The target is a dTDP-glucose pyrophosphorylase from Lactobacillales, possibly a single domain of it.

Its sequence is: MTEIVIPLTAFILPMKKQGKMRLVKMTLNNWIMIHGMRAGRMIANKRKHQIQAKIMPLVDQAMVDGLAPIGAKTKFKFDWYLPDRRTDLDNWTFTHKFIFDAFQASSVRGQVFMPNDNLNFVVATYDDFRGIDKDNPRVEINWEN

Our starting design is a minibinder of 63 residues: MNVSFKRLGKTKKLAKNLNKEDALKTYEMYLEIYEKAAETPEEKEVLKIIKKLVKEYEEYVNS

The two are predicted to dock like this:
Amino acid sequence: MTEIVIPLTAFILPMKKQGKMRLVKMTLNNWIMIHGMRAGRMIANKRKHQIQAKIMPLVDQAMVDGLAPIGAKTKFKFDWYLPDRRTDLDNWTFTHKFIFDAFQASSVRGQVFMPNDNLNFVVATYDDFRGIDKDNPRVEINWEN
Amino acid sequence: MNVSFKRLGKTKKLAKNLNKEDALKTYEMYLEIYEKAAETPEEKEVLKIIKKLVKEYEEYVNS
């Protein structure tokens, strides 16, 4: 079994913008905007940790259920079911950053899911827009190695 | 699963960055993981701590 499914709500976080609480997608353009804010580096780091905390239990559960750790050069396929058409695919694919960080952070019984995201482990990423799914926006991740 | 107290501590540190509702959800997911996998006395002790955290956050969310 080589599948992990991440709901895109893991990347959509409440943030105060112009005095109002708004849901903000942690995609490329918004990530750049956050770094331009006052205290932007600290805000970005907090958001990264919030995302990691949402993804990590999904990976840990999959490992408990028998998902084998990544131990070799791996080609990853990302199938995107987006919540709307307002955010381009390339903005969403930026979230690979958070996904691979979570893969490195997750461990079960002393075994880390993915030791590193360098070229000894991540050798290709492929991304397909699969459609709009408003009720269950998600990315389905499969790999071969 | 041989989950250590060190791993629980890391989970708690990350969850502190979440709002109370998301933190509760994270701990509920880990409760399910530990309920499925805990077998040894040490693992059952970690499970007890996770149950306590879930209850604490349920009260926090509902306050």

The site is a mostly helical stretch of the target from K46 to D65, together with A105 and the loop from S106 to G110. It mixes nonpolar side chains (A53, M56, P57, L58, V64) with charged ones (K54, D60, D65, R109). Every structure and outcome here comes from a model's prediction, not from an experiment. We compare each mutant with the parent sequence, meaning the best design so far.

Should we expect M29G to leave binding intact, or change it? The prediction is a change much for the worse. In the parent sequence, M29 on the binder's second helix lies against the target's P57 and L58. With glycine there, the binder cannot be placed reliably. Glycine removes the side chain and also tends to loosen a helix, so either effect could be responsible.

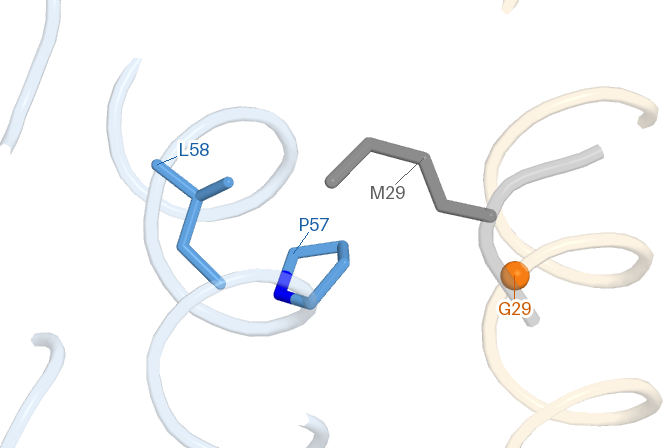
M29G beside target P57 and L58, with the old side chain in gray, the new residue in orange and the target's residues in blue. In every panel, a dashed line is a polar contact in that particular model; the text follows the consensus of the predictions, so the two can differ.

Gain, loss or no change from T26L? A predicted gain. Threonine on the second helix only grazes the target's A53 and P57, whereas leucine settles against both, and its larger hydrocarbon side chain probably suits this nonpolar patch. Elsewhere, binder K10 picks up target M56, while binder D22 loses its contact and salt bridge with target K54. We carry T26L forward.

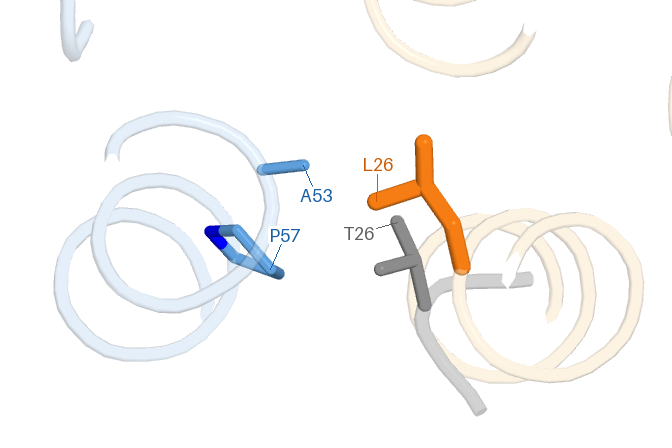
T26L with the target's A53 and P57.

How does the E39Y mutant bind compared with the parent sequence? Far more weakly, the model predicts. E39, in a binder loop, rests against the target's R109 and forms a salt bridge with it. The tyrosine mutant has no dependable placement, plausibly because a bulky neutral ring cannot replace that pairing of charges.

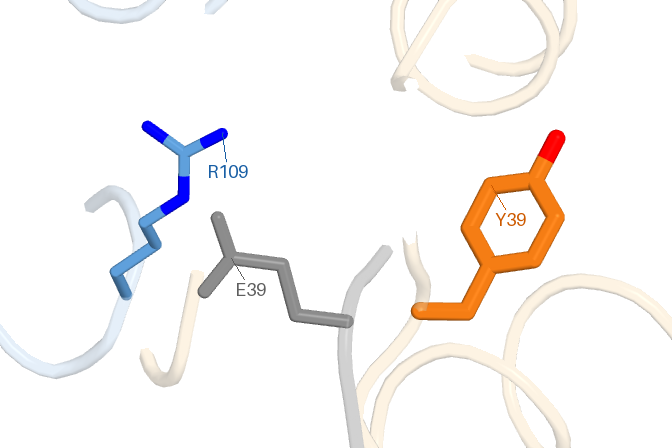
E39Y near target R109, with the mutant laid onto the parent's pose.

In what direction, if any, does L14I move binding? Downward, by prediction. On the binder's first helix, both isomers touch the target's H49, Q52, A53 and M56. Binder N17 gains a hydrogen bond to target H49, and binder R7 loses one to target S107. That exchange hardly explains the result; perhaps isoleucine, branching close to the backbone, fits this helical position less comfortably.

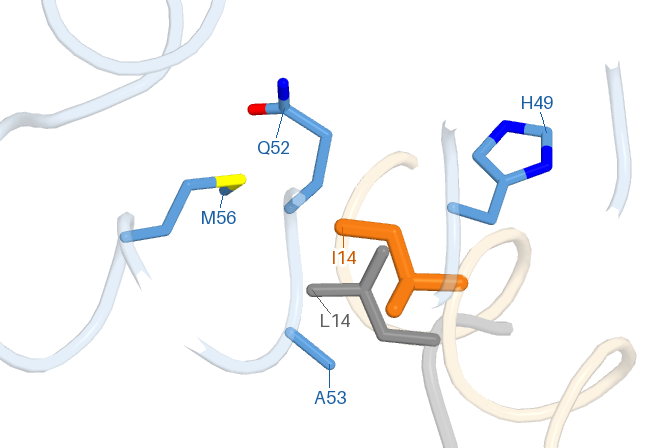
L14I among the target's H49, Q52, A53 and M56.

With E39D, would the binder hold the target more firmly? No, it is expected to hold much less firmly. Aspartate keeps the negative charge that pairs this loop position with target R109, yet no convincing complex emerges. It is one carbon shorter than glutamate, which suggests that reach matters here as well as charge.

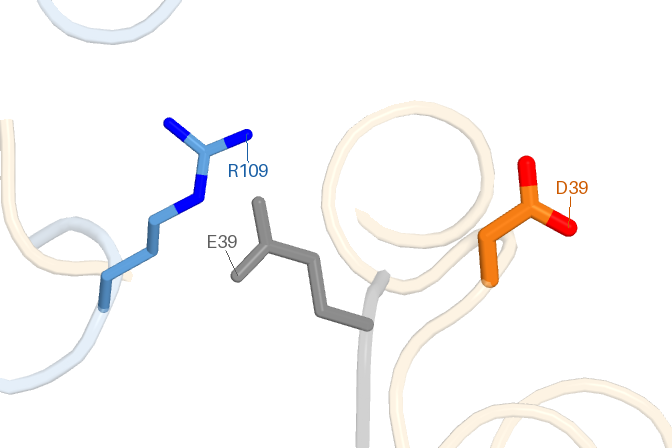
E39D superimposed on the parent's pose, beside target R109.

What consequence does R7Q have? Predicted binding becomes weaker. R7, on the first helix, forms a salt bridge with target D60 and both touches and hydrogen bonds to target S107. Glutamine manages only a hydrogen bond to D60, and binder K10 slips off target M56. Arginine's length and charge apparently let it link the target's helix and loop.

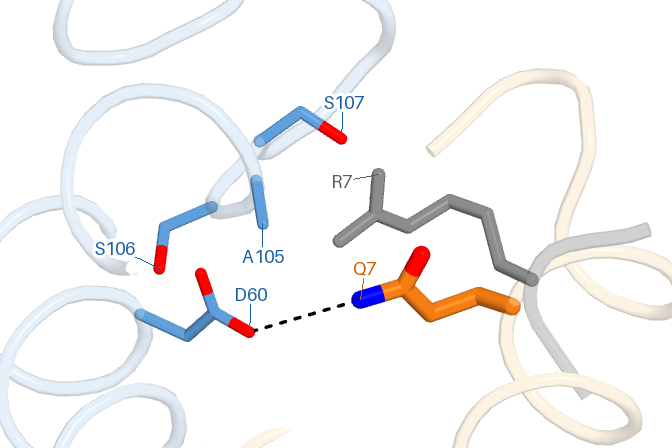
R7Q with the target's D60, A105, S106 and S107.

Does K36N leave binding as it is, or alter it? In the model it alters it, greatly for the worse. K36, on the second helix, lies along target V64 and offers its charged tip to target D65. Short, neutral asparagine seems ill equipped for either job, and the mutant's position on the target becomes uncertain.

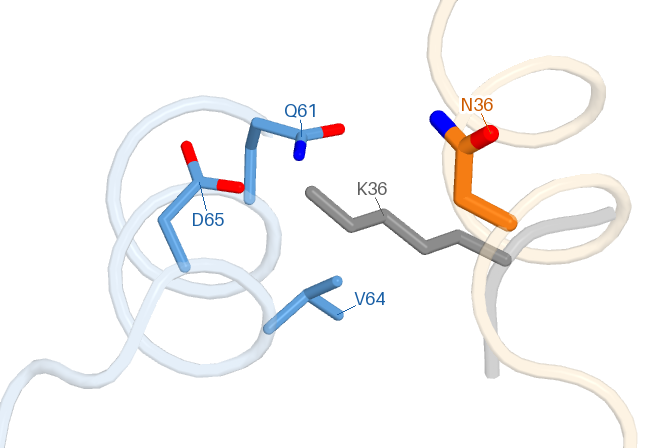
K36N near the target's Q61, V64 and D65.

Is Y30V a gain, a loss or neither? A large predicted loss. Y30, midway along the second helix, presses against the target's P57 and D60 and hydrogen bonds to D60. With valine, no trustworthy bound arrangement appears. The likely reason is that valine has neither the broad ring nor the hydroxyl.

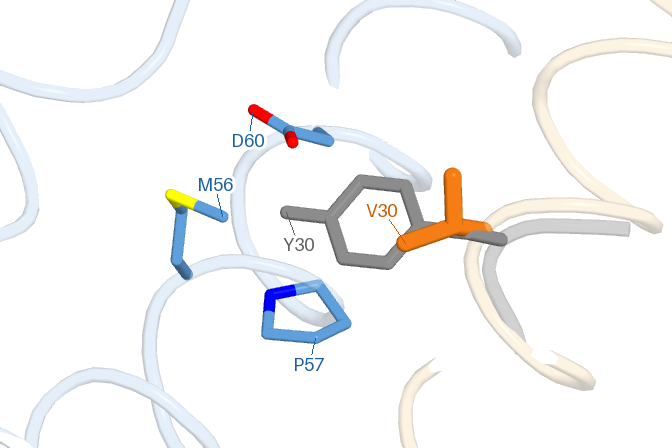
Y30V facing the target's M56, P57 and D60.

How does A37E compare with the parent sequence? Its computed binding is weaker. A37, on the second helix, makes a backbone hydrogen bond to target R109. Glutamate instead forms a salt bridge with R109 and touches target V64, and binder D22 regains its bridge to target K54. But binder E39 loses its own bridge to R109, while binder K36 and I33 lose touch with target V64 and P57, respectively. The new side chain may be competing with its neighbors for their partners.

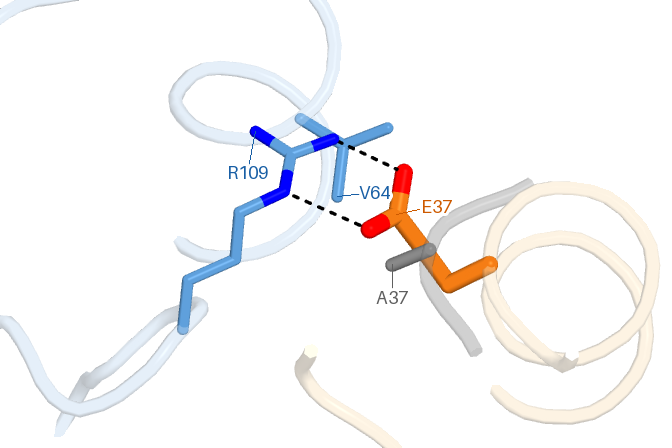
A37E with the target's V64 and R109.

Which way, if at all, does A37I shift binding? Upward, according to the model. Isoleucine keeps the backbone hydrogen bond to target R109 and adds nonpolar contact with target V64. E43, on the binder's third helix, gains a salt bridge to R109, although binder I33 again leaves target P57. Since glutamate also reaches V64, the advantage seems to lie in covering it without adding a competing charge. A37I joins T26L in the parent sequence.

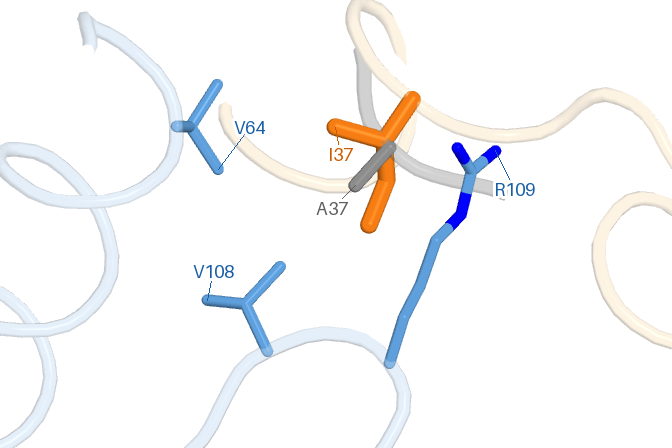
A37I beside the target's V64, V108 and R109.

Would Y30L give the binder a firmer grip? No, the predicted grip is far looser. Leucine keeps no consistent contact with the target, giving up tyrosine's hold on P57 and D60. Binder L26 and M29 also lose target P57 and L58, respectively. New contacts from binder V3, K10 and I33 to target G110, A105 and V64 evidently do not compensate. Being hydrophobic appears insufficient at position 30.

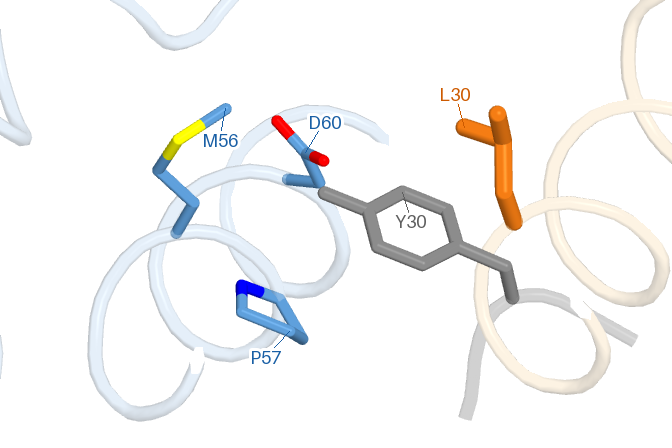
Y30L with the target's M56, P57 and D60.

What does K36I do to binding? It becomes much weaker in the prediction, and the model cannot settle on a complex. Isoleucine could in principle cover target V64, as lysine does, but it cannot pair with target D65. Taken with asparagine, this points to a need for lysine's positive charge, its reach, or both.

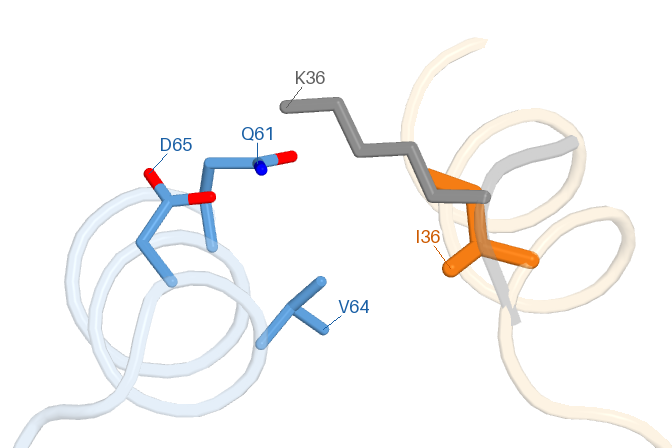
K36I alongside the target's Q61, V64 and D65.

Should we expect binding to stay the same with Y30E, or to change? It is predicted to change sharply for the worse. Where tyrosine hydrogen bonds to target D60, glutamate brings one negative charge close to another, and the two presumably repel. Binder M29 and I33 lose target L58 and Q61, though binder V3 picks up target G110.

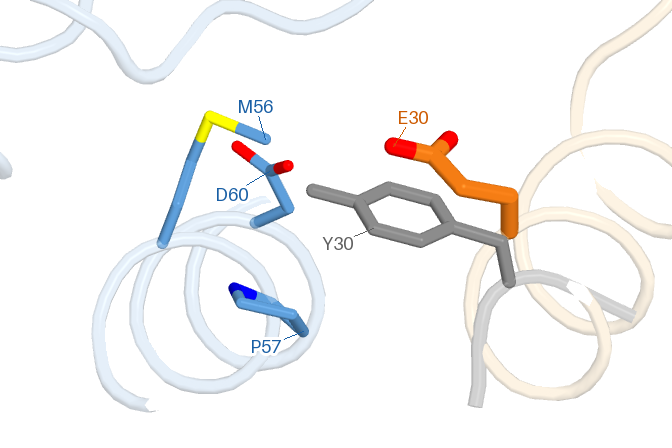
Y30E near the target's M56, P57 and D60.

Gain, loss or no change from M29A? Essentially no predicted change, so the parent sequence keeps methionine. Alanine still touches target P57 but no longer reaches target L58, which makes that contact look dispensable. Now recall glycine at this position. Although it is tested on an earlier parent, the contrast suggests that its trouble comes from a floppier helix or from losing P57 as well.

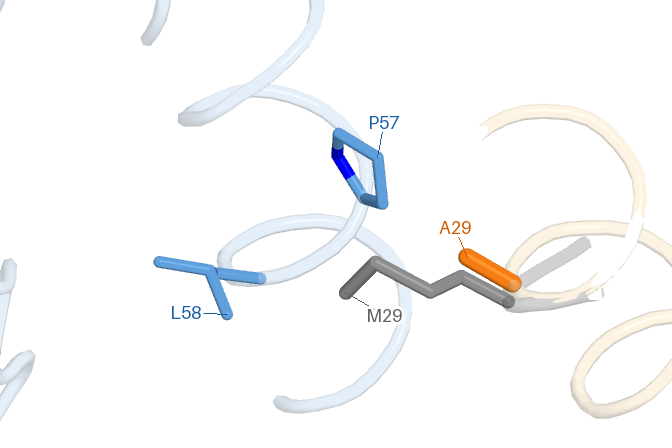
M29A with the target's P57 and L58.

How does Y30V fare against a parent sequence that now includes A37I? Once more, it is modelled to bind far more weakly. Without tyrosine's contacts to target P57 and D60, the binder again finds no reliable seat. The isoleucine further along the helix does not appear to make the ring any less necessary.

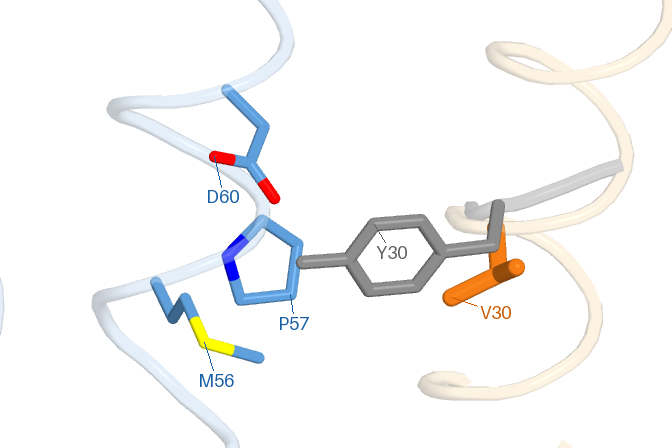
Y30V in the A37I background, with target M56, P57 and D60.

In what direction, if any, does T11I take binding? Strongly upward, by prediction. Threonine on the first helix has no lasting target contact, and isoleucine only brushes target M56, which seems too little to explain the effect. Its neighbors change, however: binder R7 nestles against target S106 and S107, and binder K10 hydrogen bonds to target Q52. Isoleucine may help by steadying or repositioning this helix. We carry T11I forward.

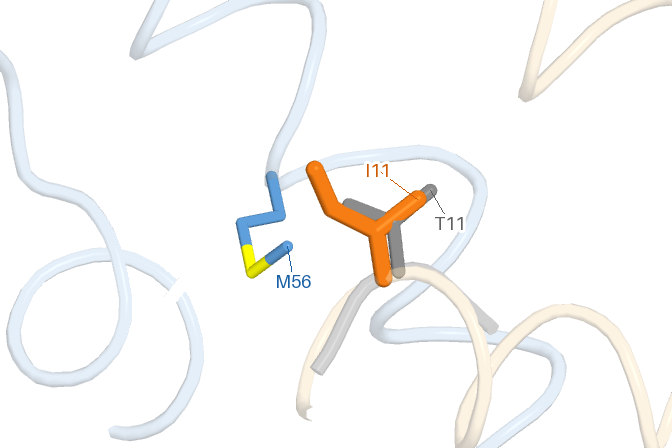
T11I next to the target's M56.

Would the binder hold on more tightly with L14R? No, far less tightly, the model says. Arginine still touches the target's H49, Q52 and A53, and even adds a hydrogen bond to H49, but it loses leucine's contact with target M56. Binder R7 also stops lying against target M56, S106 and S107. A long, charged side chain probably disturbs how the first helix sits on this partly nonpolar surface.

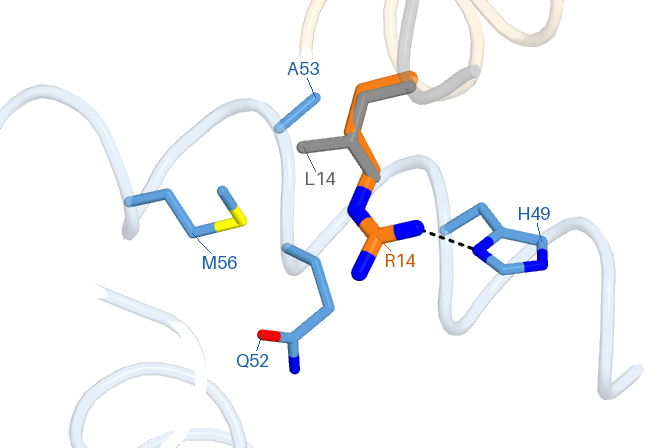
L14R among the target's H49, Q52, A53 and M56.

What follows for binding from D22E? Little or nothing; predicted binding is about the same, and aspartate stays. In the current parent sequence, D22 on the second helix forms a salt bridge with target K54. Glutamate merely skims that lysine, and binder M29 loses target L58. Both contacts seem to contribute little, consistent with T26L and M29A.

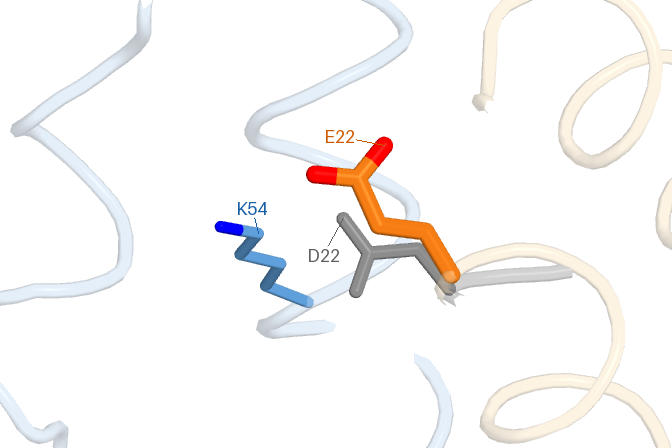
D22E beside the target's K54.

The best design overall combines T11I, T26L and A37I. Its interface is modelled with confidence, and it is predicted to bind far better than the start.

Its sequence is: MNVSFKRLGKIKKLAKNLNKEDALKLYEMYLEIYEKIAETPEEKEVLKIIKKLVKEYEEYVNS

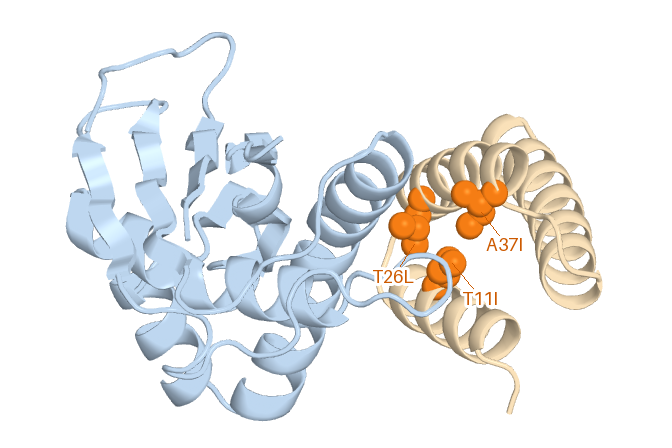
The whole final complex, with the target pale blue, the binder pale orange and the side chains from T11I, T26L and A37I as orange spheres.

So what does this target want from a binder? At the center, the predictions favor tyrosine at binder position 30, covering target M56 and P57 and hydrogen bonding to D60. Around it they favor nonpolar side chains: leucine at 14 against target A53 and M56, leucine at 26 over target A53 and P57, isoleucine at 37 on target V64, and isoleucine at 11, whose benefit may be indirect. They also favor long side chains of complementary charge: arginine at 7 for target D60, lysine at 36 for target D65, and glutamate at 39 for target R109.

The binder tolerates glutamate at 22 and alanine at 29. What the predictions disfavor is glycine at 29, isoleucine or arginine at 14, an added acid at 37, an aliphatic or acidic replacement for the tyrosine at 30, and shorter or uncharged substitutes at 7, 36 and 39.